Substitutions in an antibody Fv modelled against a Rathayibacter DUF695 protein

A tryptophan, set just after two glutamates on a β-strand, marks the acidic site considered here. The target is a DUF695 domain-containing protein from Rathayibacter, possibly a single domain of it, and the binder is an antibody Fv. All structures and binding effects come from computation, not experiment.

Target: MSETFLEIHVPLTREPGAPEQADDDEYLFPWIDEIETLLAELEGPVEEYDSGEEWANADGEPEYLFFVTGGTEAELAAVARSVALLPSVPTGVYATMNDSAGETGEGAPVDIGL

Starting design: VH: QVQLQQSGPELVRPGASVKMSCKASGYTFTRYSMHWVKQRPGQALEWIGMILTSVGMATLNQKFRGKATLNVDKSSNTAYMQLSSLTSEDSAVYYCARFSFRSGYWGQGTTLTVSS VL: DIQMTQSPASLSASVGETVTITCRASENIGNELTWYQQKQGKSPQLLVYNANNLGEGVPSRFSGSGSGTQFSLKINSLQPEDFGGYFCQHGDNTPTTFGGGTKLEVK

Numbering is sequential along each chain. H: and L: mark the binder's heavy and light chains, and unprefixed residues are the target's. Each step modifies the incumbent, the best design so far, and is compared with it.

1. H:p.Tyr32Ala/L:p.Gly30Tyr/L:p.Asn93Glu replaces a CDR-H1 tyrosine resting on Trp55, a glycine grazing Ala40 and Glu48, and an asparagine hydrogen-bonded to Tyr64. Predicted affinity is essentially unchanged, so the incumbent stays. The pose shifts and the Trp55 and Tyr64 contacts go, while L:Tyr30 meets Ala40 and hydrogen-bonds to Glu41. Gains and losses may cancel.

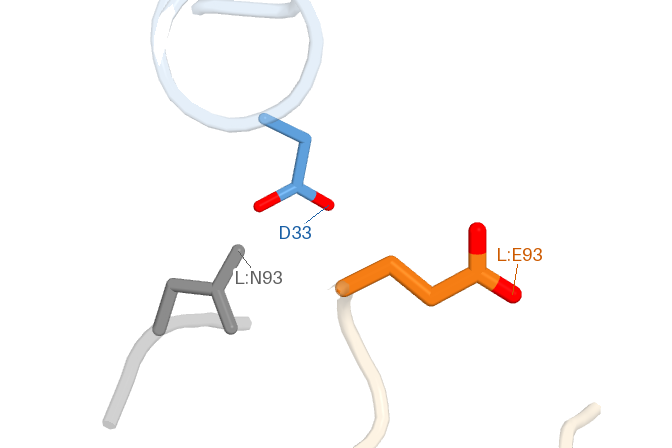
L:p.Asn93Glu near Asp33, with the old binder laid onto the new pose; in close-ups the old side chain is gray, the new one orange and target residues blue. These views use one predicted model apiece and draw its polar contacts as dashes; the text goes by what most predictions agree on, which may be fewer bonds.

2. H:p.Ser33Asp/H:p.Arg102Thr/L:p.Ile29Val alters a serine skirting Glu54, a CDR-H3 arginine bonded to the backbone of Ser100 and Gly102, and an isoleucine brushing Glu48. Predicted affinity is far lower. No reliable pose emerges, but adding a carboxylate and removing a cation plausibly suits this acidic surface poorly.

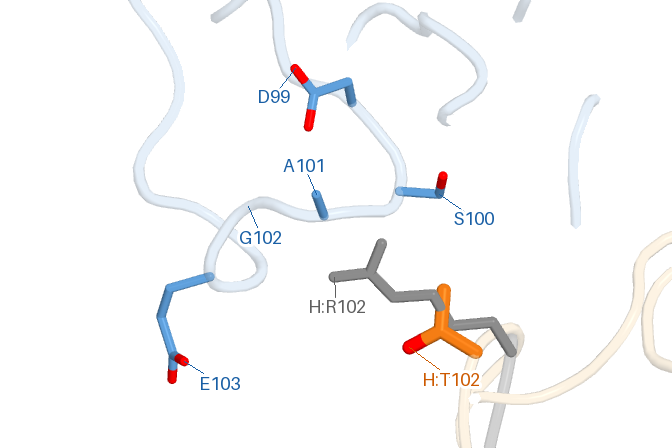
H:p.Arg102Thr beside the target loop from Asp99 to Glu103.

3. In H:p.Arg31Val/H:p.Ser54Thr, the outgoing arginine lies against Trp55 and bonds to the Ala56 backbone, and the CDR-H2 serine bonds to that of Gly60. The modelled interface deteriorates sharply. The binder's placement is uncertain, though β-branched residues may fit these close backbone contacts badly.

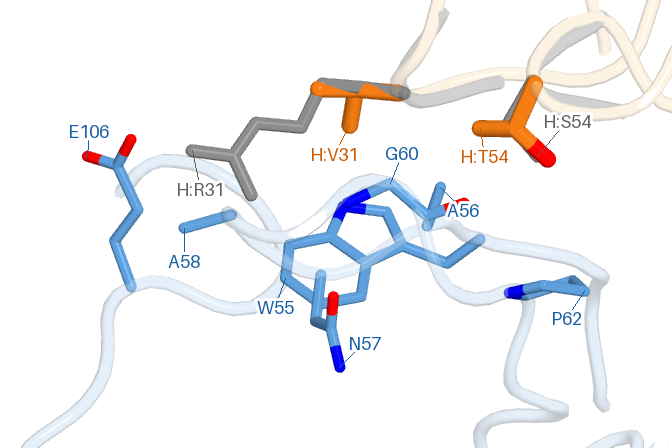
H:p.Arg31Val/H:p.Ser54Thr near Trp55, Ala56 and Gly60, with the variant laid onto the earlier pose.

4. H:p.Phe101Tyr/L:p.Glu32Gln/L:p.Thr94Ile changes a phenylalanine nestled among Phe5, Tyr49, Asp50 and Phe67, a glutamate close to the like-charged Glu36 and Glu48, and a threonine touching Tyr27 and bonding to Glu54. The variant scores below the incumbent. Its pose is unresolved; an added hydroxyl may be unwelcome in the aromatic cluster.

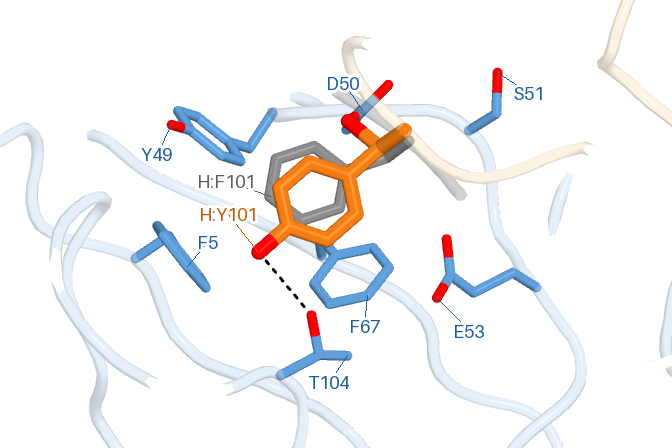
H:p.Phe101Tyr with Phe5, Tyr49, Asp50 and Phe67.

5. H:p.Ser54Thr/H:p.Thr59Ile/L:p.Asp92Tyr involves the serine at Gly60, a threonine against Asp24 and Tyr27, and a CDR-L3 aspartate hydrogen-bonded to Ser51. Predicted affinity decreases steeply, and no dependable pose results. Step 3 shares H:p.Ser54Thr, which casts suspicion on it without isolating it.

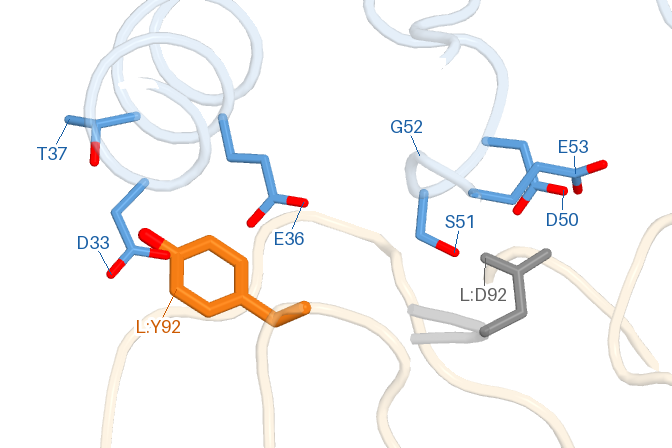
L:p.Asp92Tyr near Glu36, Thr37 and Ser51, with the variant laid onto the earlier pose.

6. H:p.Gly56Asp/H:p.Arg102Asn/L:p.Gly91Leu exchanges glycines lightly touching Glu20 and Ser51, respectively, and the arginine at Ser100. The result scores far below the incumbent. The model cannot place it with confidence; as in step 2, the Fv becomes more negative, and the former glycine positions may also lack room.

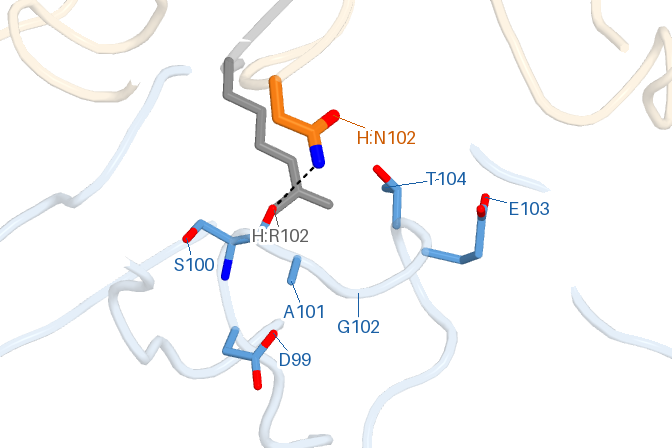
H:p.Arg102Asn beside Ser100, Gly102 and Glu103.

7. H:p.Ser54Pro/H:p.Phe101Leu/L:p.Gly30Arg removes the hydroxyl at Gly60, the ring in the aromatic cluster and the glycine near Ala40 and Glu48. Predicted affinity is lower. No trustworthy contacts are available, but proline cannot donate a hydrogen bond and leucine may fill the cluster less well.

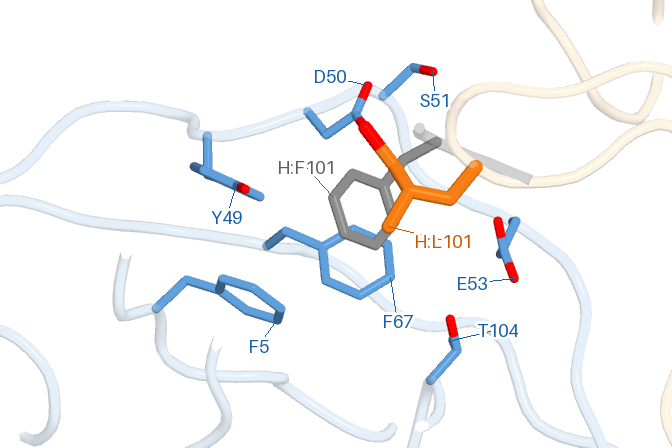
H:p.Phe101Leu with Phe5, Tyr49 and Phe67.

8. H:p.Ser54Tyr/H:p.Gly56Tyr/H:p.Phe101Tyr puts tyrosines in place of the serine at Gly60, the glycine near Glu20 and the phenylalanine among the aromatics. The modelled interface deteriorates. H:Tyr54 trades Gly60 for Glu54, Ala56 and Pro62, while H:Tyr101 lies along Glu48 to Ser51, losing Phe5, Phe67 and its backbone bond to Glu53. Leaving the cluster is a likely cost.

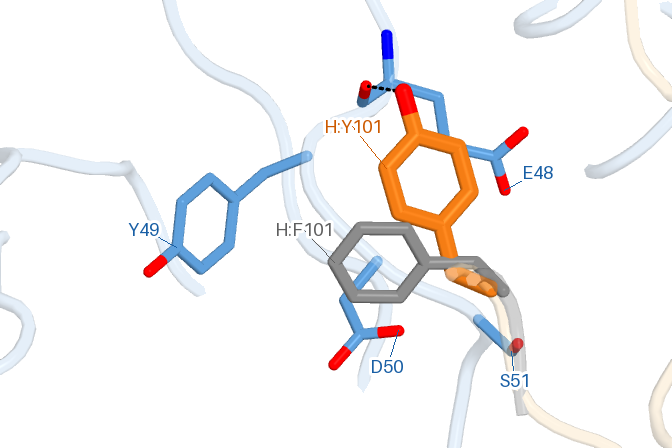
H:p.Phe101Tyr against Glu48 to Ser51, with the old binder laid onto the new pose.

9. H:p.Arg102Tyr/L:p.Glu32Tyr/L:p.Asp92Phe installs rings where the arginine holds the Ser100 loop, the glutamate meets Glu48 and Ser51, and the aspartate bonds to Ser51. Predicted affinity decreases greatly. No pose is credible enough to explain this, although every replacement of H:Arg102 so far accompanies a large loss.

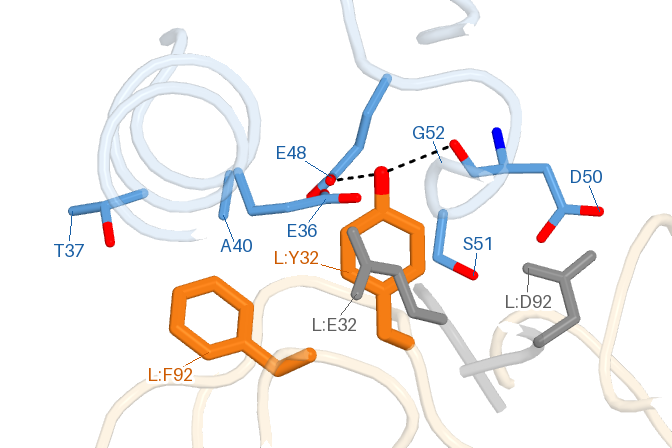
L:p.Glu32Tyr/L:p.Asp92Phe near Glu36, Glu48 and Ser51.

10. H:p.Arg31Val/L:p.Asn50Lys changes the arginine on Trp55 and a CDR-L2 asparagine that touches Asp50 and bonds to the Tyr49 backbone. Predicted affinity is lower. L:Lys50 forms a salt bridge with Glu48, but H:Val31 pairs with the backbone of Glu54 instead of Ala56, and both it and H:Tyr32 lose Trp55. That probably outweighs the new charge pair.

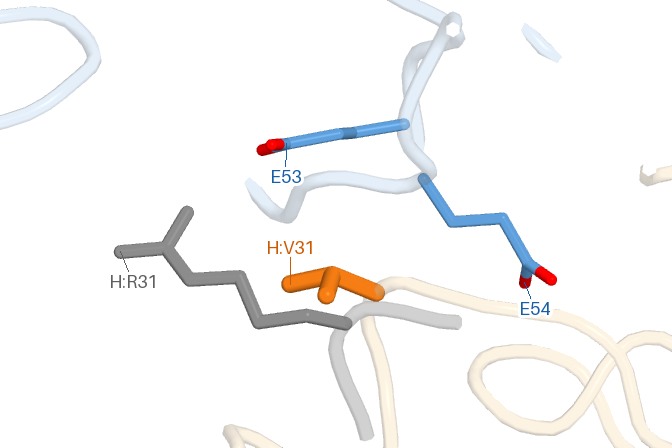
H:p.Arg31Val near Glu53 and Glu54, with the old binder laid onto the new pose.

11. L:p.Gly30Ile/L:p.Pro95Ala replaces the glycine skimming Ala40 and Glu48 and a proline with no consistent target contact. The design scores below the incumbent. L:Ile30 reaches Thr37 and Ala40, yet L:Glu32 leaves Glu48 and L:Asn50 loses its Tyr49 bond. Added bulk or a looser CDR-L3 may displace the light chain.

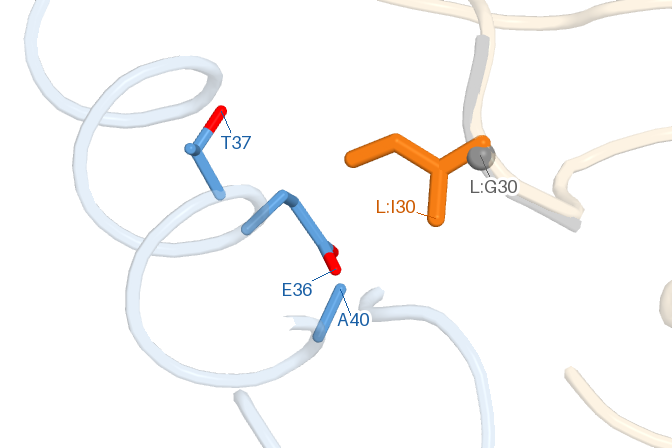
L:p.Gly30Ile with Glu36, Thr37 and Ala40, the old binder laid onto the new pose.

12. H:p.Ser33Thr/L:p.Glu32Gly/L:p.Asn50Met alters the serine near Glu54, the glutamate facing Glu36 and Glu48, and the asparagine at Tyr49 and Asp50. Predicted affinity hardly moves, and the incumbent is kept. L:Gly32 makes no lasting contact and L:Met50 only grazes Glu48 and Tyr49. Relief of charge repulsion may offset lost interactions, including the Gly60 bond.

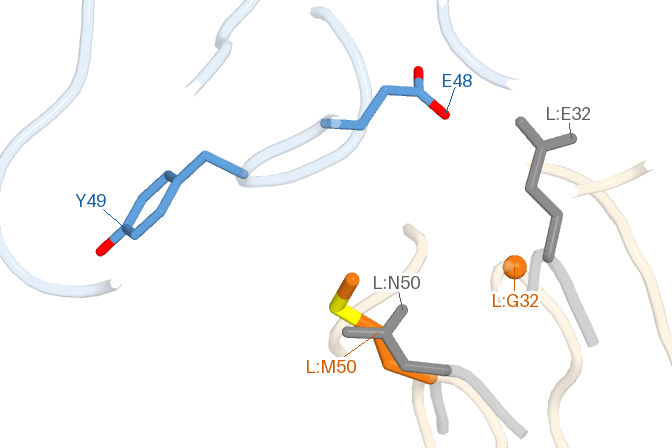
L:p.Asn50Met/L:p.Glu32Gly near Glu48 and Tyr49, with the old binder laid onto the new pose.

13. H:p.Arg31Tyr/H:p.Ser54Arg/L:p.Asn93Gly substitutes the residues contacting Trp55, Gly60 and Tyr64, respectively. The modelled interface deteriorates severely. Without a firm pose the cause is unclear, though arginine may be too large for the serine's place.

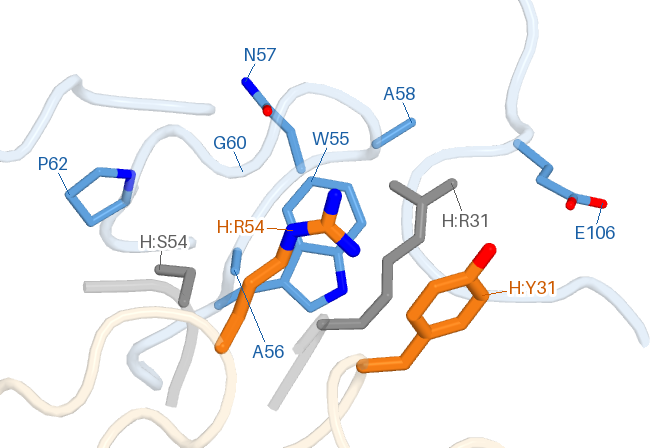
H:p.Arg31Tyr/H:p.Ser54Arg near Trp55, Ala56 and Gly60.

14. H:p.Met57Ser/L:p.Glu32Phe/L:p.Asp92Phe replaces a methionine leaning on Arg14 and the two carboxylates beside Ser51. Predicted affinity decreases. L:Phe32 contacts Ala40, Glu48 and Asp50, L:Phe92 contacts Thr37 and Ala40, and H:Ser57 meets Phe29. The pose shifts, and the likely price is the heavy chain's lost contacts with Trp55, Ala56 and Gly60.

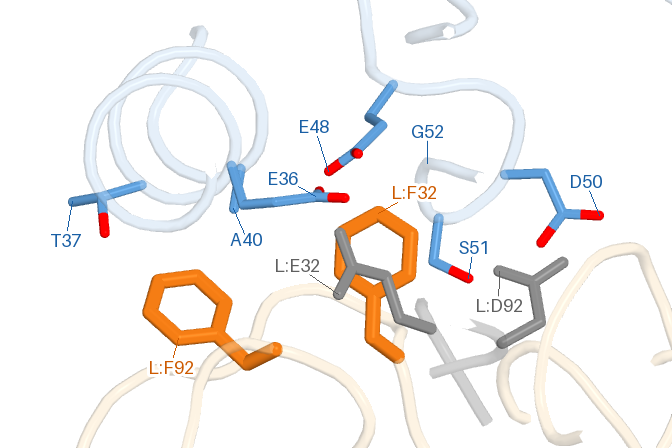
L:p.Glu32Phe/L:p.Asp92Phe with Thr37, Ala40, Glu48 and Asp50.

15. H:p.Met57Ser/H:p.Thr59Leu/L:p.Asn93Ser changes the methionine at Arg14, the threonine against Asp24 and Tyr27, and the asparagine at Tyr64. Predicted affinity increases, and this design becomes the incumbent. H:Ser57 hydrogen-bonds to Arg14, H:Leu59 lies against Asp23 and Tyr27, and framework H:Arg65 gains a salt bridge to Glu26. A better fit to this acidic segment may outweigh the light chain's lost Tyr64, Tyr27 and Glu54 contacts.

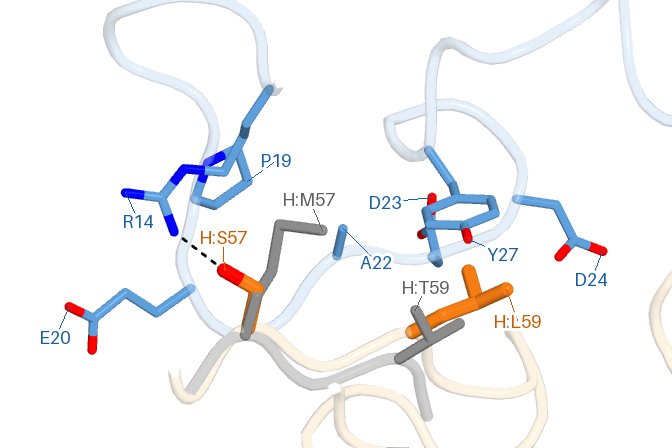
H:p.Thr59Leu/H:p.Met57Ser with Arg14, Asp23 and Tyr27.

16. L:p.Glu32Phe/L:p.Thr94Arg exchanges the glutamate touching Ser51 near Glu36 and Glu48, and a threonine that now only brushes Asp24. The modelled interface improves, and both substitutions are carried forward. L:Phe32 covers Glu48, Asp50 and Ser51, L:Asn50 bonds to Asp50, and L:Arg94 just reaches Glu54. Reduced repulsion and a more positive Fv probably help, although step 14 shows that this phenylalanine is no guarantee.

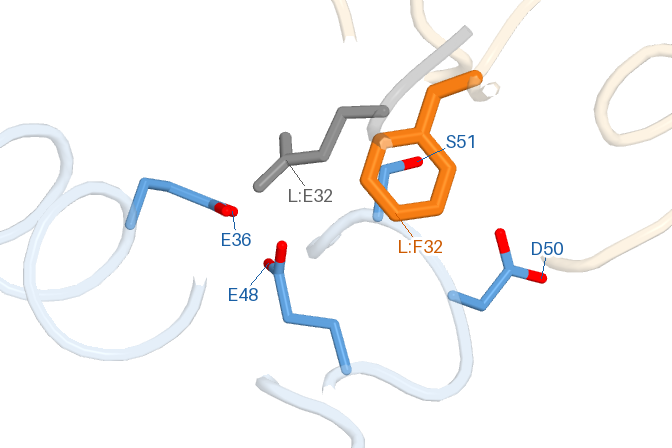
L:p.Glu32Phe with Glu36, Glu48, Asp50 and Ser51.

17. H:p.Arg102Lys/L:p.Asp92Phe alters the arginine bonded to the Ser100 backbone and an aspartate now lacking any stable contact. Predicted affinity is lower. H:Lys102 keeps the Ser100 contacts and L:Phe92 merely grazes Glu36, but the bonds from H:Ser100 to Glu53 and from L:Asn50 to Asp50 disappear. Either substitution could be disturbing its neighbours.

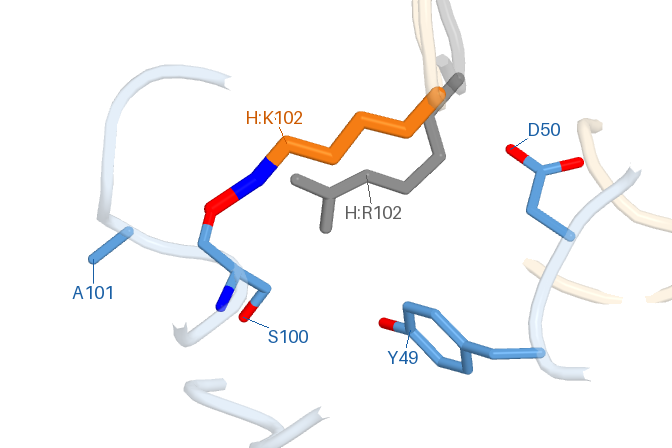
H:p.Arg102Lys near Tyr49, Asp50 and Ser100.

18. H:p.Arg31His/H:p.Ser33Pro/L:p.Arg94Lys changes the arginine lying on Trp55 and Asn57 and paired with Ala56, plus a serine and an arginine that each scarcely reach Glu54. The variant scores above the incumbent and replaces it. H:His31 keeps those contacts and adds Ala58 and a further Ala56 bond, H:Pro33 presses against Glu54, and L:Lys94 forms a salt bridge with it. A closer fit along this strand plausibly outweighs the lost bond from H:Ser57 to Arg14.

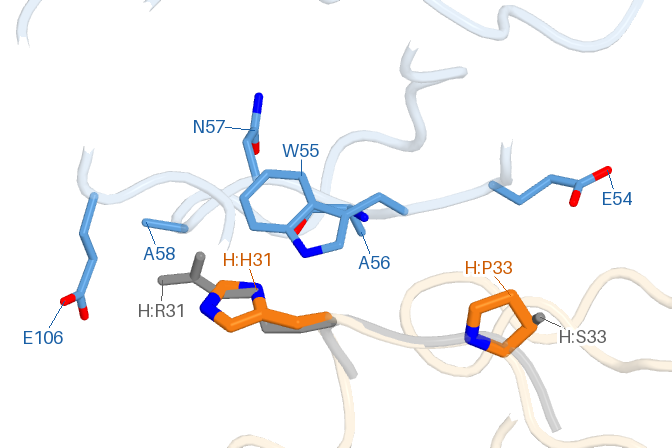
H:p.Arg31His/H:p.Ser33Pro along the target from Glu54 to Ala58.

The best design combines steps 15, 16 and 18. Its predicted affinity is far higher than that of the starting design, and its interface is modelled with confidence.

Final design: VH: QVQLQQSGPELVRPGASVKMSCKASGYTFTHYPMHWVKQRPGQALEWIGMILTSVGSALLNQKFRGKATLNVDKSSNTAYMQLSSLTSEDSAVYYCARFSFRSGYWGQGTTLTVSS VL: DIQMTQSPASLSASVGETVTITCRASENIGNFLTWYQQKQGKSPQLLVYNANNLGEGVPSRFSGSGSGTQFSLKINSLQPEDFGGYFCQHGDSKPTTFGGGTKLEVK

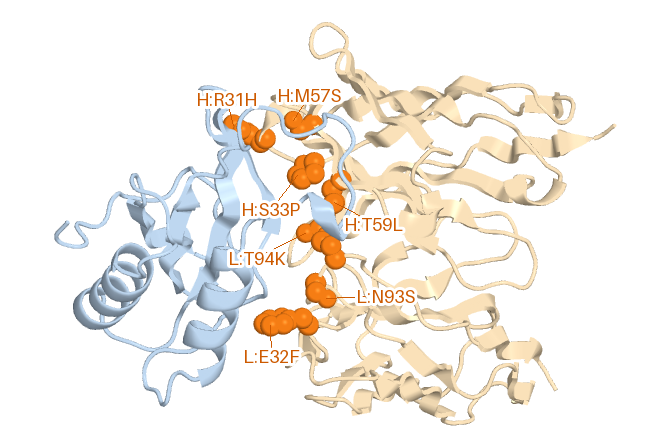
The whole final complex, with the target pale blue, the binder pale orange and side chains that differ from the start as orange spheres.

No step isolates a single substitution, so the preferences of this target are inferences. Along the strand from Glu53 to Ala56, the predictions favor H:His31 and H:Tyr32 against Trp55, backbone pairing with Ala56, and compact H:Pro33 and cationic L:Lys94 at Glu54. They favor retaining H:Phe101 among Phe5, Tyr49 and Phe67, H:Arg102 at the Ser100 backbone, and the small hydrogen-bond donor H:Ser54 at Gly60; every variant altering one of these three scores below its incumbent. The segment from Glu20 to Tyr27 is best served by heavy-chain backbone pairing, hydrophobic H:Leu59 and positive H:Arg65, and the patch from Glu48 to Ser51 by uncharged L:Phe32. The predictions disfavor added carboxylates on the heavy-chain loops, aromatic residues in place of L:Asp92, and new contacts that come at the expense of the Ala56 pairing or the aromatic cluster.